# Tuning a minibinder against a bacterial DUF4160 protein

The target is a bacterial DUF4160 domain-containing protein.

Target sequence: MPTLLIQEGFKFFFYANEHEPKHIHVMKGGNFAKIELATLRVINNYMKPKEINQVISIIELHKNEFERKWDEYFSHR

Starting minibinder: SEEEEEEEDEENLEALLIFVKQQAAEDGVSALAVAREMKRIIMAADPDPGSPDSKKAARLFRKLLRRLEEEEA

Predicted structure:
């Protein structure tokens, strides 16, 4: 599974065996998080406070693309 | 400071261990398999492997894999 987006040093990606609800992983340096796409709820948060705000903003801009790629990769399995 | 960096590294390693084990349980695979796949994804698309963030990620994955391999032994 490739990295979907690299922006501002944040790497956004899926794992190969993902399950609903739709979510995305993000990592920068040693910090990472897991965010639900439909709600933008942070499921796991090991990002610094300023970084998680930046991450949510980026996800909002790309949400439809990320959800479409989720369907492409994982739906119909 | 060096002491603050070491404390942050240790916190990041412990958080990553917990995360990888939780993800492994959700996916029905081993924690080691998750850690190896996560490392592969993060390192493969690295536009600046010499950057501080990239070096930190590499260091943490090395420690993570070592810890998980020891647990499997």
């Amino acid at each position: 599974m490739p990295t979907l987006l690299i922006q501002e040093g944040f790497k956004f990606f899926f794992y190969a065996n993902e399950h609903e609800p739709k979510h995305i992983h993000v990592m920068k340096g040693g910090n990472f998080a897991k965010i639900e796409l439909a709600t933008l709820r942070v499921i796991n948060n090991y990002m610094k406070p300023k970084e998680i705000n930046q991450v949510i903003s980026i996800i909002e801009l790309h949400k439809n693309e990320f959800e479409r790629k989720w369907d492409e990769y994982f739906s119909h399995r | 400071s060096e002491e603050e960096e070491e404390e942050e590294d240790e916190e990041n390693l412990e958080a990553l261990l917990i995360f990888v084990k939780q993800q492994a349980a959700e996916d029905g695979v081993s924690a080691l398999a998750v850690a190896r796949e996560m490392k592969r994804i993060i390192m493969a698309a690295d536009p600046d492997p010499g950057s501080p963030d990239s070096k930190k990620a590499a260091r943490l994955f090395r420690k993570l894999l070592r810890r998980l391999e020891e647990e499997e032994a």

Every structure and every change in binding described here is a computer prediction, not a measurement.

## 1. Met38Arg and Phe61Arg

In the starting binder, Met38 on helix 2 rests against target Tyr15, and Phe61 on helix 3 against target Met27. Could turning both into arginine cost the binder some of its grip?

Prediction: Yes, the grip loosens sharply, and the starting design remains the running best. The variant cannot be placed on the target with any certainty. Two charged side chains probably suit this greasy patch poorly, though neither can be blamed alone.

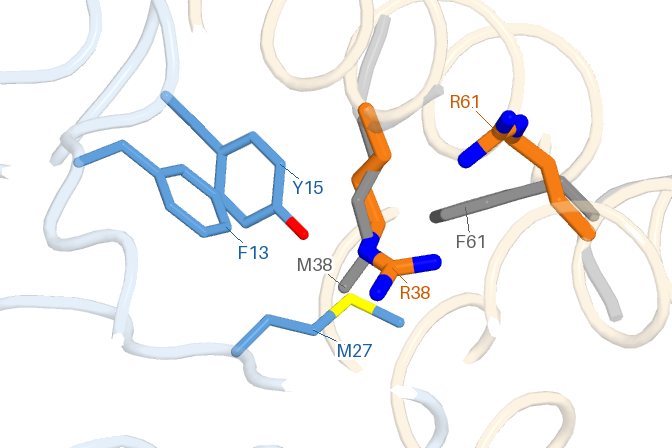
Met38Arg and Phe61Arg, laid onto the earlier design's pose, with old side chains in gray, new ones in orange and target Phe13, Tyr15 and Met27 in blue. These views use one predicted model apiece and draw its polar contacts as dashes; the text counts only contacts that most of the models share.

## 2. Asp46Gln and Phe61Tyr

Asp46, in a binder loop, forms a salt bridge with target Lys11, while binder Phe61 meets target Met27. True or false: these two mutations make a weaker binder?

Prediction: True, it becomes much weaker. Tyr61 keeps the methionine contact, but Gln46 only grazes the lysine, which also loses its hydrogen bond to the backbone of binder Ile42. The missing charge, the added hydroxyl or both may be responsible.

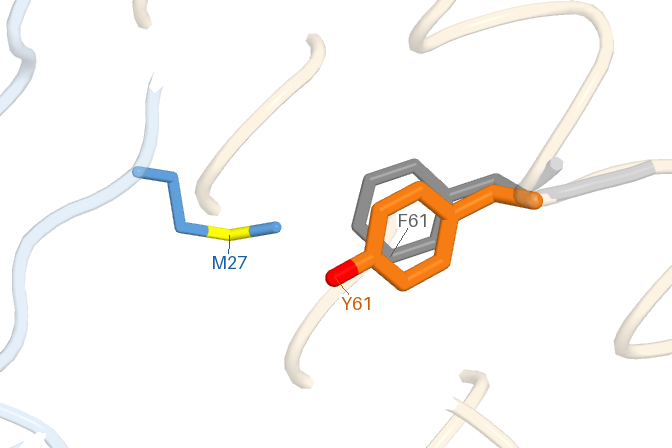
Phe61Tyr beside target Met27.

## 3. Arg40Lys

Arg40 on the binder's second helix just brushes target Met1. Should Arg40Lys be avoided?

Prediction: Not necessarily; it's neutral, and the running best stands. Lys40 makes no lasting contact with the target, which suggests that this position contributes little.

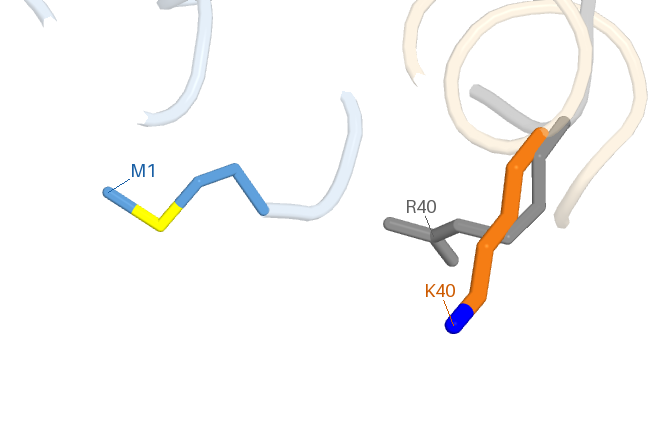
Arg40Lys with target Met1.

## 4. Ala15Phe and Ile42Gln

Binder Ala15, on helix 1, sits against target Phe32 and Tyr46. Ile42, on helix 2, nestles among target Lys11, Phe13 and Met27. Is this variant a gain, a loss or neutral for binding?

Prediction: Loss, so both mutations are dropped. Phe15 keeps the same aromatic partners. Gln42 retains the methionine contact and a backbone hydrogen bond to the lysine, but no longer presses against target Lys11 or Phe13. A polar amide in a hydrophobic spot is a plausible cause, although the bulk of Phe15 could also matter.

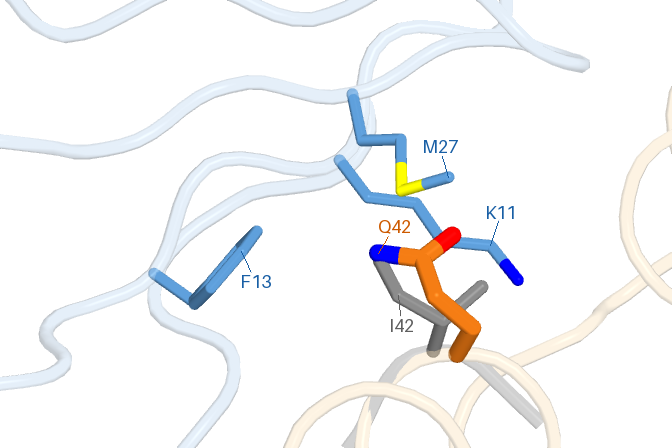
Ile42Gln among target Lys11, Phe13 and Met27.

## 5. Leu60Arg

Leu60 on the binder's third helix lies against Gly30 in a target loop. Could Leu60Arg loosen the binder's hold?

Prediction: No, the hold stays about as before, and leucine remains. Arg60 hydrogen-bonds to target Asn31 and the backbone of target Gly29. Losses elsewhere, including the salt bridge from binder Glu26 to target Lys34, may cancel the benefit.

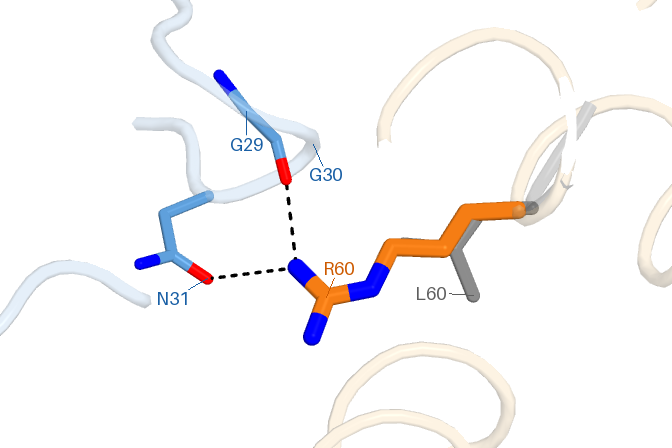
Leu60Arg with target Gly29, Gly30 and Asn31.

## 6. Ala57Glu and Ala73Gln

Binder Ala57, on helix 3, scarcely reaches target Gly29, and Ala73 at the binder's end has no regular partner on the target. True or false: this pair of mutations weakens binding?

Prediction: False, binding strengthens, and the variant becomes the running best with both mutations. Glu57 forms a salt bridge with target Lys11, rests on target Met27 and Gly29, and hydrogen-bonds to that glycine's backbone. The lysine gives up its bond to the backbone of binder Ile42. Gln73 still finds no partner, so Glu57 is the likelier contributor, though this variant does not separate them.

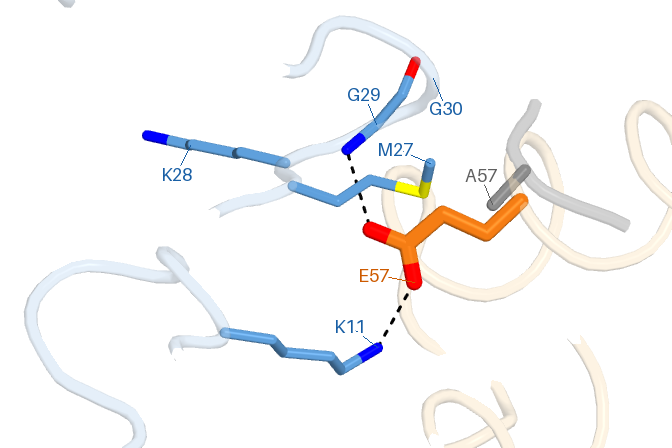
Ala57Glu with target Lys11 and the stretch from Met27 to Gly30.

## 7. Arg40Met

In the new running best, binder Arg40 still only skims target Met1. Should we avoid trading its charge for a hydrophobic methionine?

Prediction: Not necessarily; binding is about the same, and the mutation is not kept. Met40 has no stable target contact. A few contacts appear elsewhere, but position 40 again seems peripheral.

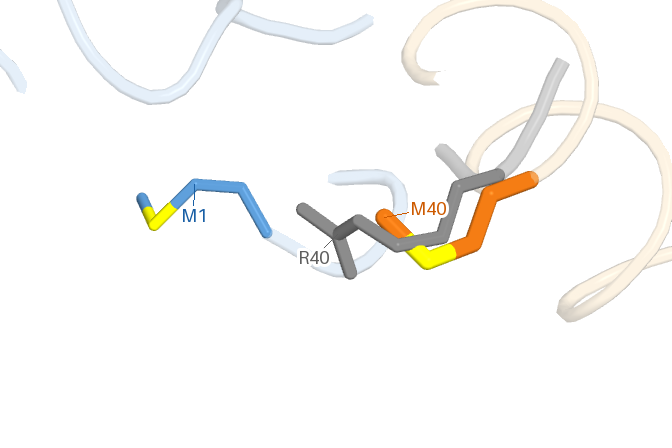
Arg40Met with target Met1.

## 8. Asn12Leu and Ala15Val

On binder helix 1, Asn12 hydrogen-bonds to target Asn31 and the backbone of target Gly30, while Ala15 touches target Phe32 and Tyr46. Does this more hydrophobic variant count as gain, loss or neutral?

Prediction: Neutral, leaving the running best unchanged. Leu12 leans on the same two residues without the hydrogen bonds, and Val15 keeps both aromatic neighbors. Nonpolar contact may make up for the lost bonds.

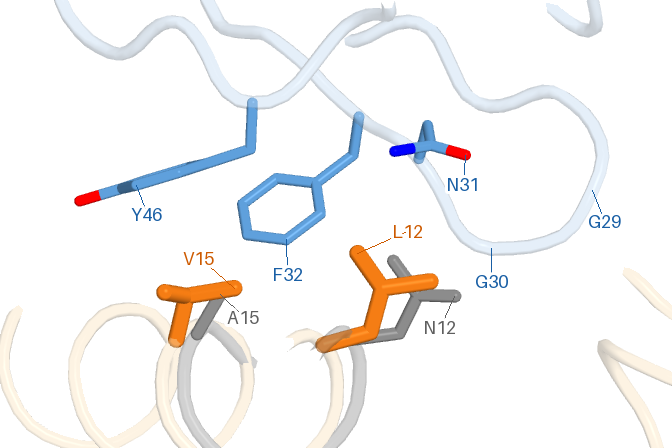
Asn12Leu and Ala15Val with target Gly30, Asn31, Phe32 and Tyr46.

## 9. Glu8His

Glu8, early in binder helix 1, makes only glancing contact with target Lys48. Could Glu8His cost the binder some grip?

Prediction: No, the grip hardly changes, and glutamate stays. His8 finds a hydrogen bond to target Asn31. Such a bond may be worth little at the edge of an interface, where water competes for both partners.

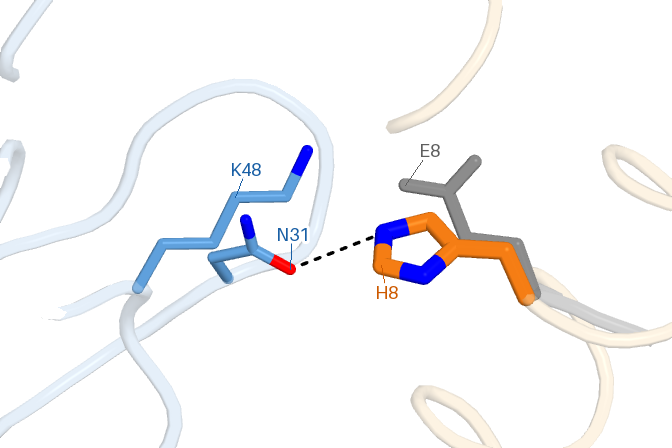
Glu8His with target Asn31 and Lys48.

## 10. Phe19Tyr

Phe19 on binder helix 1 lies across the target's strands, touching His25, Phe32, Lys34 and Asn44. True or false: adding a hydroxyl with Phe19Tyr makes a weaker binder?

Prediction: False, it becomes a stronger binder and the new running best. Tyr19 stays against target Phe32, Lys34 and Asn44, and adds hydrogen bonds to target His25 and the backbone of target Ala33. Binder Gln22 also bonds to target Asn44. Tyrosine probably suits this partly polar surface because it adds a bonding group while preserving the ring's fit.

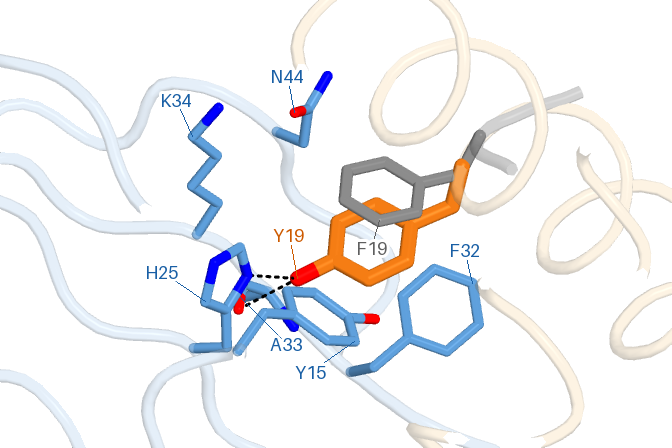
Phe19Tyr with target His25, Phe32, Ala33, Lys34 and Asn44.

## 11. Leu60Phe

Binder Leu60 still rests on target Gly30. Should the bulkier Leu60Phe be avoided?

Prediction: Yes, binding drops, so leucine stays. Phe60 reaches the same glycine, but binder Asn12 and Lys56 lose touch with it, and binder Asp46 loses its salt bridge to target Lys11. Since flexible arginine is tolerated here in variant 5, the rigid ring may be nudging the helix out of place.

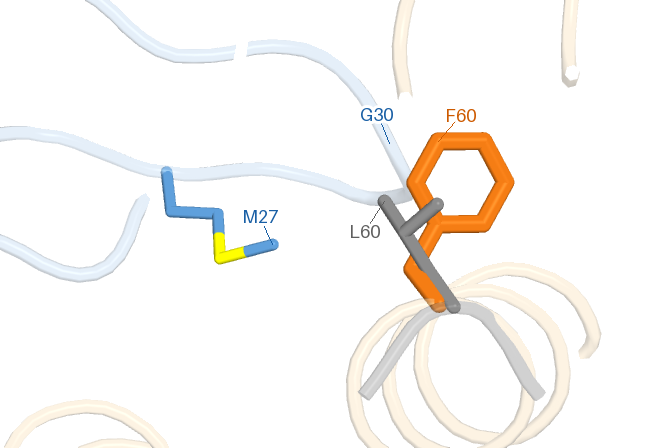
Leu60Phe with target Met27 and Gly30.

## 12. Lys56Arg

Lys56 on binder helix 3 also leans on target Gly30. Is Lys56Arg, which keeps the positive charge, a gain, a loss or neutral?

Prediction: Gain, and it joins the running best. Arg56 hydrogen-bonds to target Asn31 and the backbone of target Gly29. Meanwhile, binder Asn12 engages target Tyr46, and binder Tyr19 gains a hydrogen bond to target Tyr15. Arginine's broad, flat tip can probably bridge groups on this loop that lysine's single amine cannot.

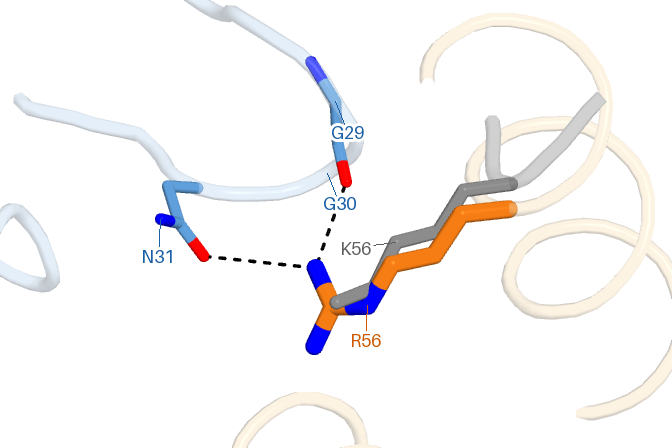
Lys56Arg with target Gly29, Gly30 and Asn31.

## 13. Tyr19Trp and Asp53Asn

Binder Tyr19 now hydrogen-bonds to target Tyr15 and His25 and also touches target Phe32 and Asn44. Asp53, on binder helix 3, sits against target Gly29. Could these two mutations weaken the grip?

Prediction: Yes, the grip loosens greatly, and both are discarded. Trp19 touches target His25 and Phe32 but makes neither hydrogen bond, and binder Gln22 loses its bond to target Asn44. Asn53 keeps the glycine contact. An oversized ring, the lost negative charge or both could explain the drop.

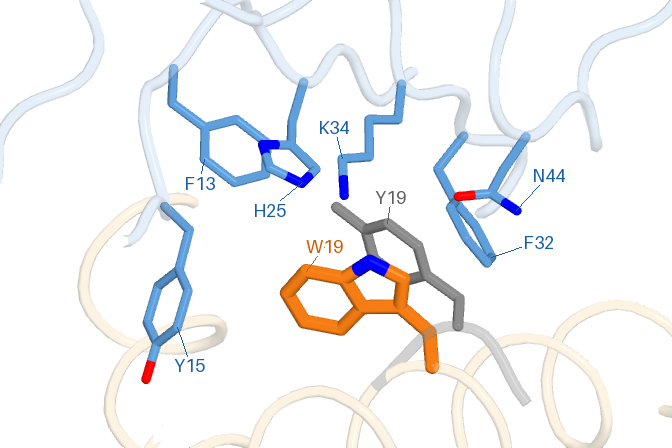
Tyr19Trp with target Tyr15, His25, Phe32 and Asn44.

## 14. Tyr19Gln and Glu26Ala

This variant replaces the same tyrosine along with Glu26, which reaches from binder helix 1 to form a salt bridge with target Lys34. True or false: the binder becomes weaker?

Prediction: False; its binding barely shifts, and the running best stands. Gln19 touches only target Phe32, while the backbone of Ala26 hydrogen-bonds to target His19. Binder Asp27 also escapes the like charge of target Glu18. That relief may offset the losses, but the contacts do not fully explain the result.

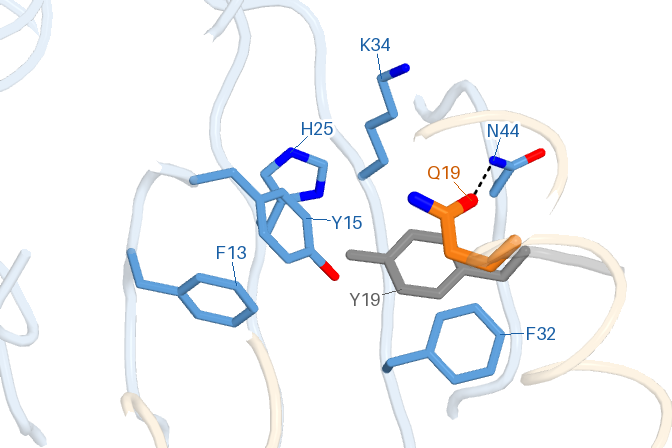
Tyr19Gln with target Tyr15, His25, Phe32 and Asn44.

## 15. Asp53Ile

Binder Asp53 has just one clear partner, target Gly29. Should the hydrophobic Asp53Ile be avoided?

Prediction: Yes, binding drops steeply, and aspartate stays. Ile53 only grazes target Lys28 and Gly29, and binder Asn12 lets go of target Tyr46. A branched, uncharged side chain may be a poor match for this turn and its neighboring lysine.

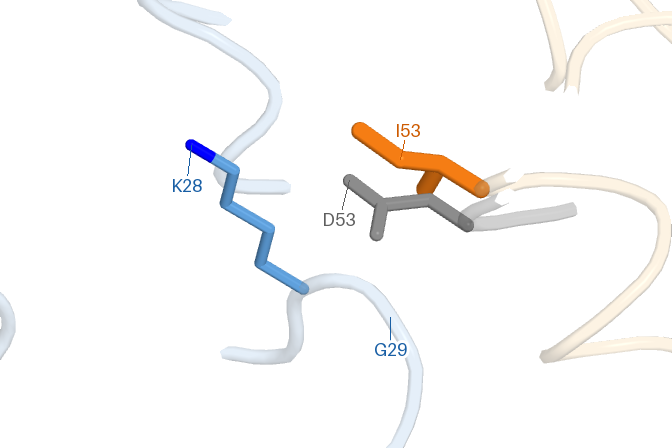
Asp53Ile with target Lys28 and Gly29.

## 16. Asp53His

Here a polar ring replaces the binder aspartate that lies against target Gly29. Is Asp53His a gain, a loss or neutral?

Prediction: A large loss, so it is not kept. His53 still touches the glycine, although binder Ile42 loses its backbone bond to target Lys11. The local contacts do not account for so large a drop. Asparagine, isoleucine and histidine all remove a negative charge near target Lys28, so longer-range attraction may be what matters.

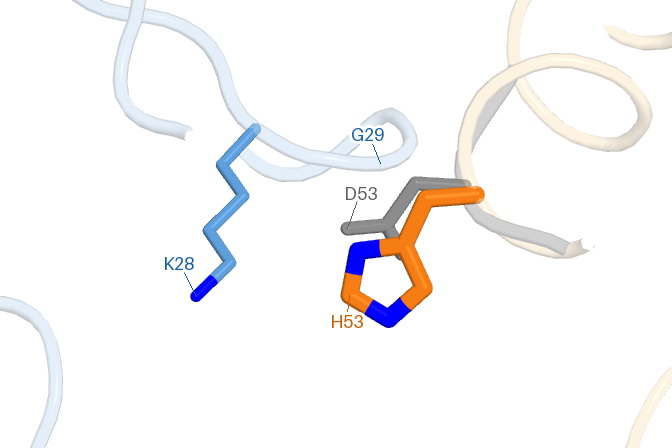
Asp53His with target Lys28 and Gly29.

## 17. Glu57Gln

Binder Glu57 forms a salt bridge with target Lys11 and a hydrogen bond to the backbone of target Gly29. Could Glu57Gln, nearly identical in shape, cost the binder some of its hold?

Prediction: Yes, a great deal of it, and glutamate stays. Gln57 keeps both partners, but the salt bridge becomes an ordinary hydrogen bond, and contacts along binder helix 1 rearrange. With shape preserved, charge looks like the deciding feature, which also fits the predicted gain in variant 6.

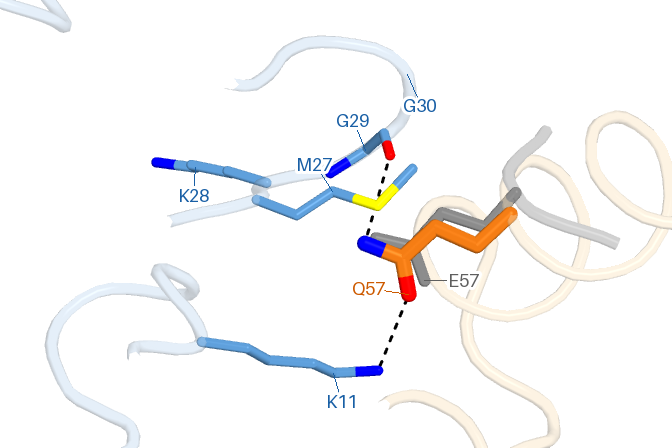
Glu57Gln with target Lys11 and the stretch from Met27 to Gly30.

## 18. Asp27Asn and Ala45Trp

Asp27 on binder helix 1 sits near the similarly charged target Glu18, and Ala45 on helix 2 touches target Thr3. Should this pair of mutations be avoided?

Prediction: Not necessarily; it's neutral, and neither is carried forward. Asn27 hydrogen-bonds to target His19 and the backbone of target Asn17. Trp45 rests on target Ile6 and bonds through its backbone to target Lys11. These contacts look favorable, and they leave the lack of a gain unexplained.

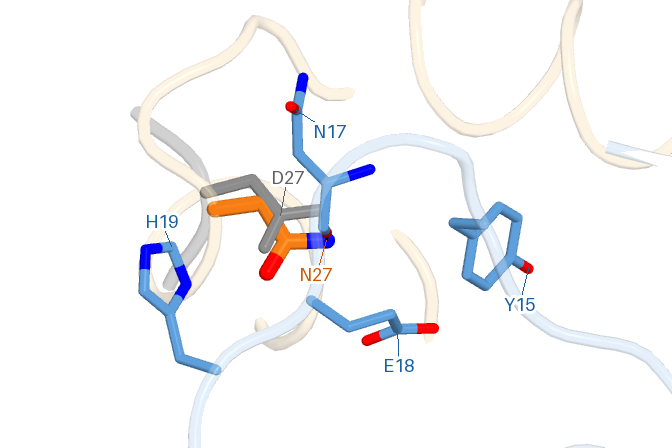
Asp27Asn with target Tyr15, Asn17, Glu18 and His19.

## The final design

The overall best is variant 12, which carries Phe19Tyr, Lys56Arg, Ala57Glu and Ala73Gln. It is predicted to bind far better than the starting design, and its interface is modelled with confidence.

Final sequence: SEEEEEEEDEENLEALLIYVKQQAAEDGVSALAVAREMKRIIMAADPDPGSPDSKREARLFRKLLRRLEEEEQ

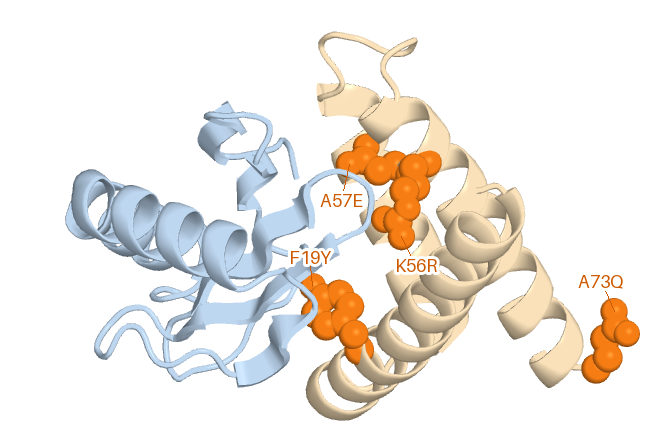
The final complex, with the target in pale blue, the binder in pale orange and side chains that differ from the start as orange spheres.

## What this target wants

On binder helix 3, the predictions favor glutamate at 57 to pair with target Lys11, aspartate at 53 beside target Gly29, and arginine at 56 to hydrogen-bond with target Gly29 and Asn31.

On helix 1, they favor tyrosine over phenylalanine at 19, where it can both touch and hydrogen-bond to target Tyr15 and His25. The ring is not indispensable, since glutamine is tolerated alongside Glu26Ala. Binder positions 8 and 40 appear permissive.

The predictions also favor keeping binder Met38, Ile42 and Phe61 hydrophobic against target Tyr15, Phe13 and Met27, and caution against tryptophan at 19, though that evidence comes only from paired mutations. The changes they most clearly disfavor are replacing the acid at 53 or 57 and putting phenylalanine at 60.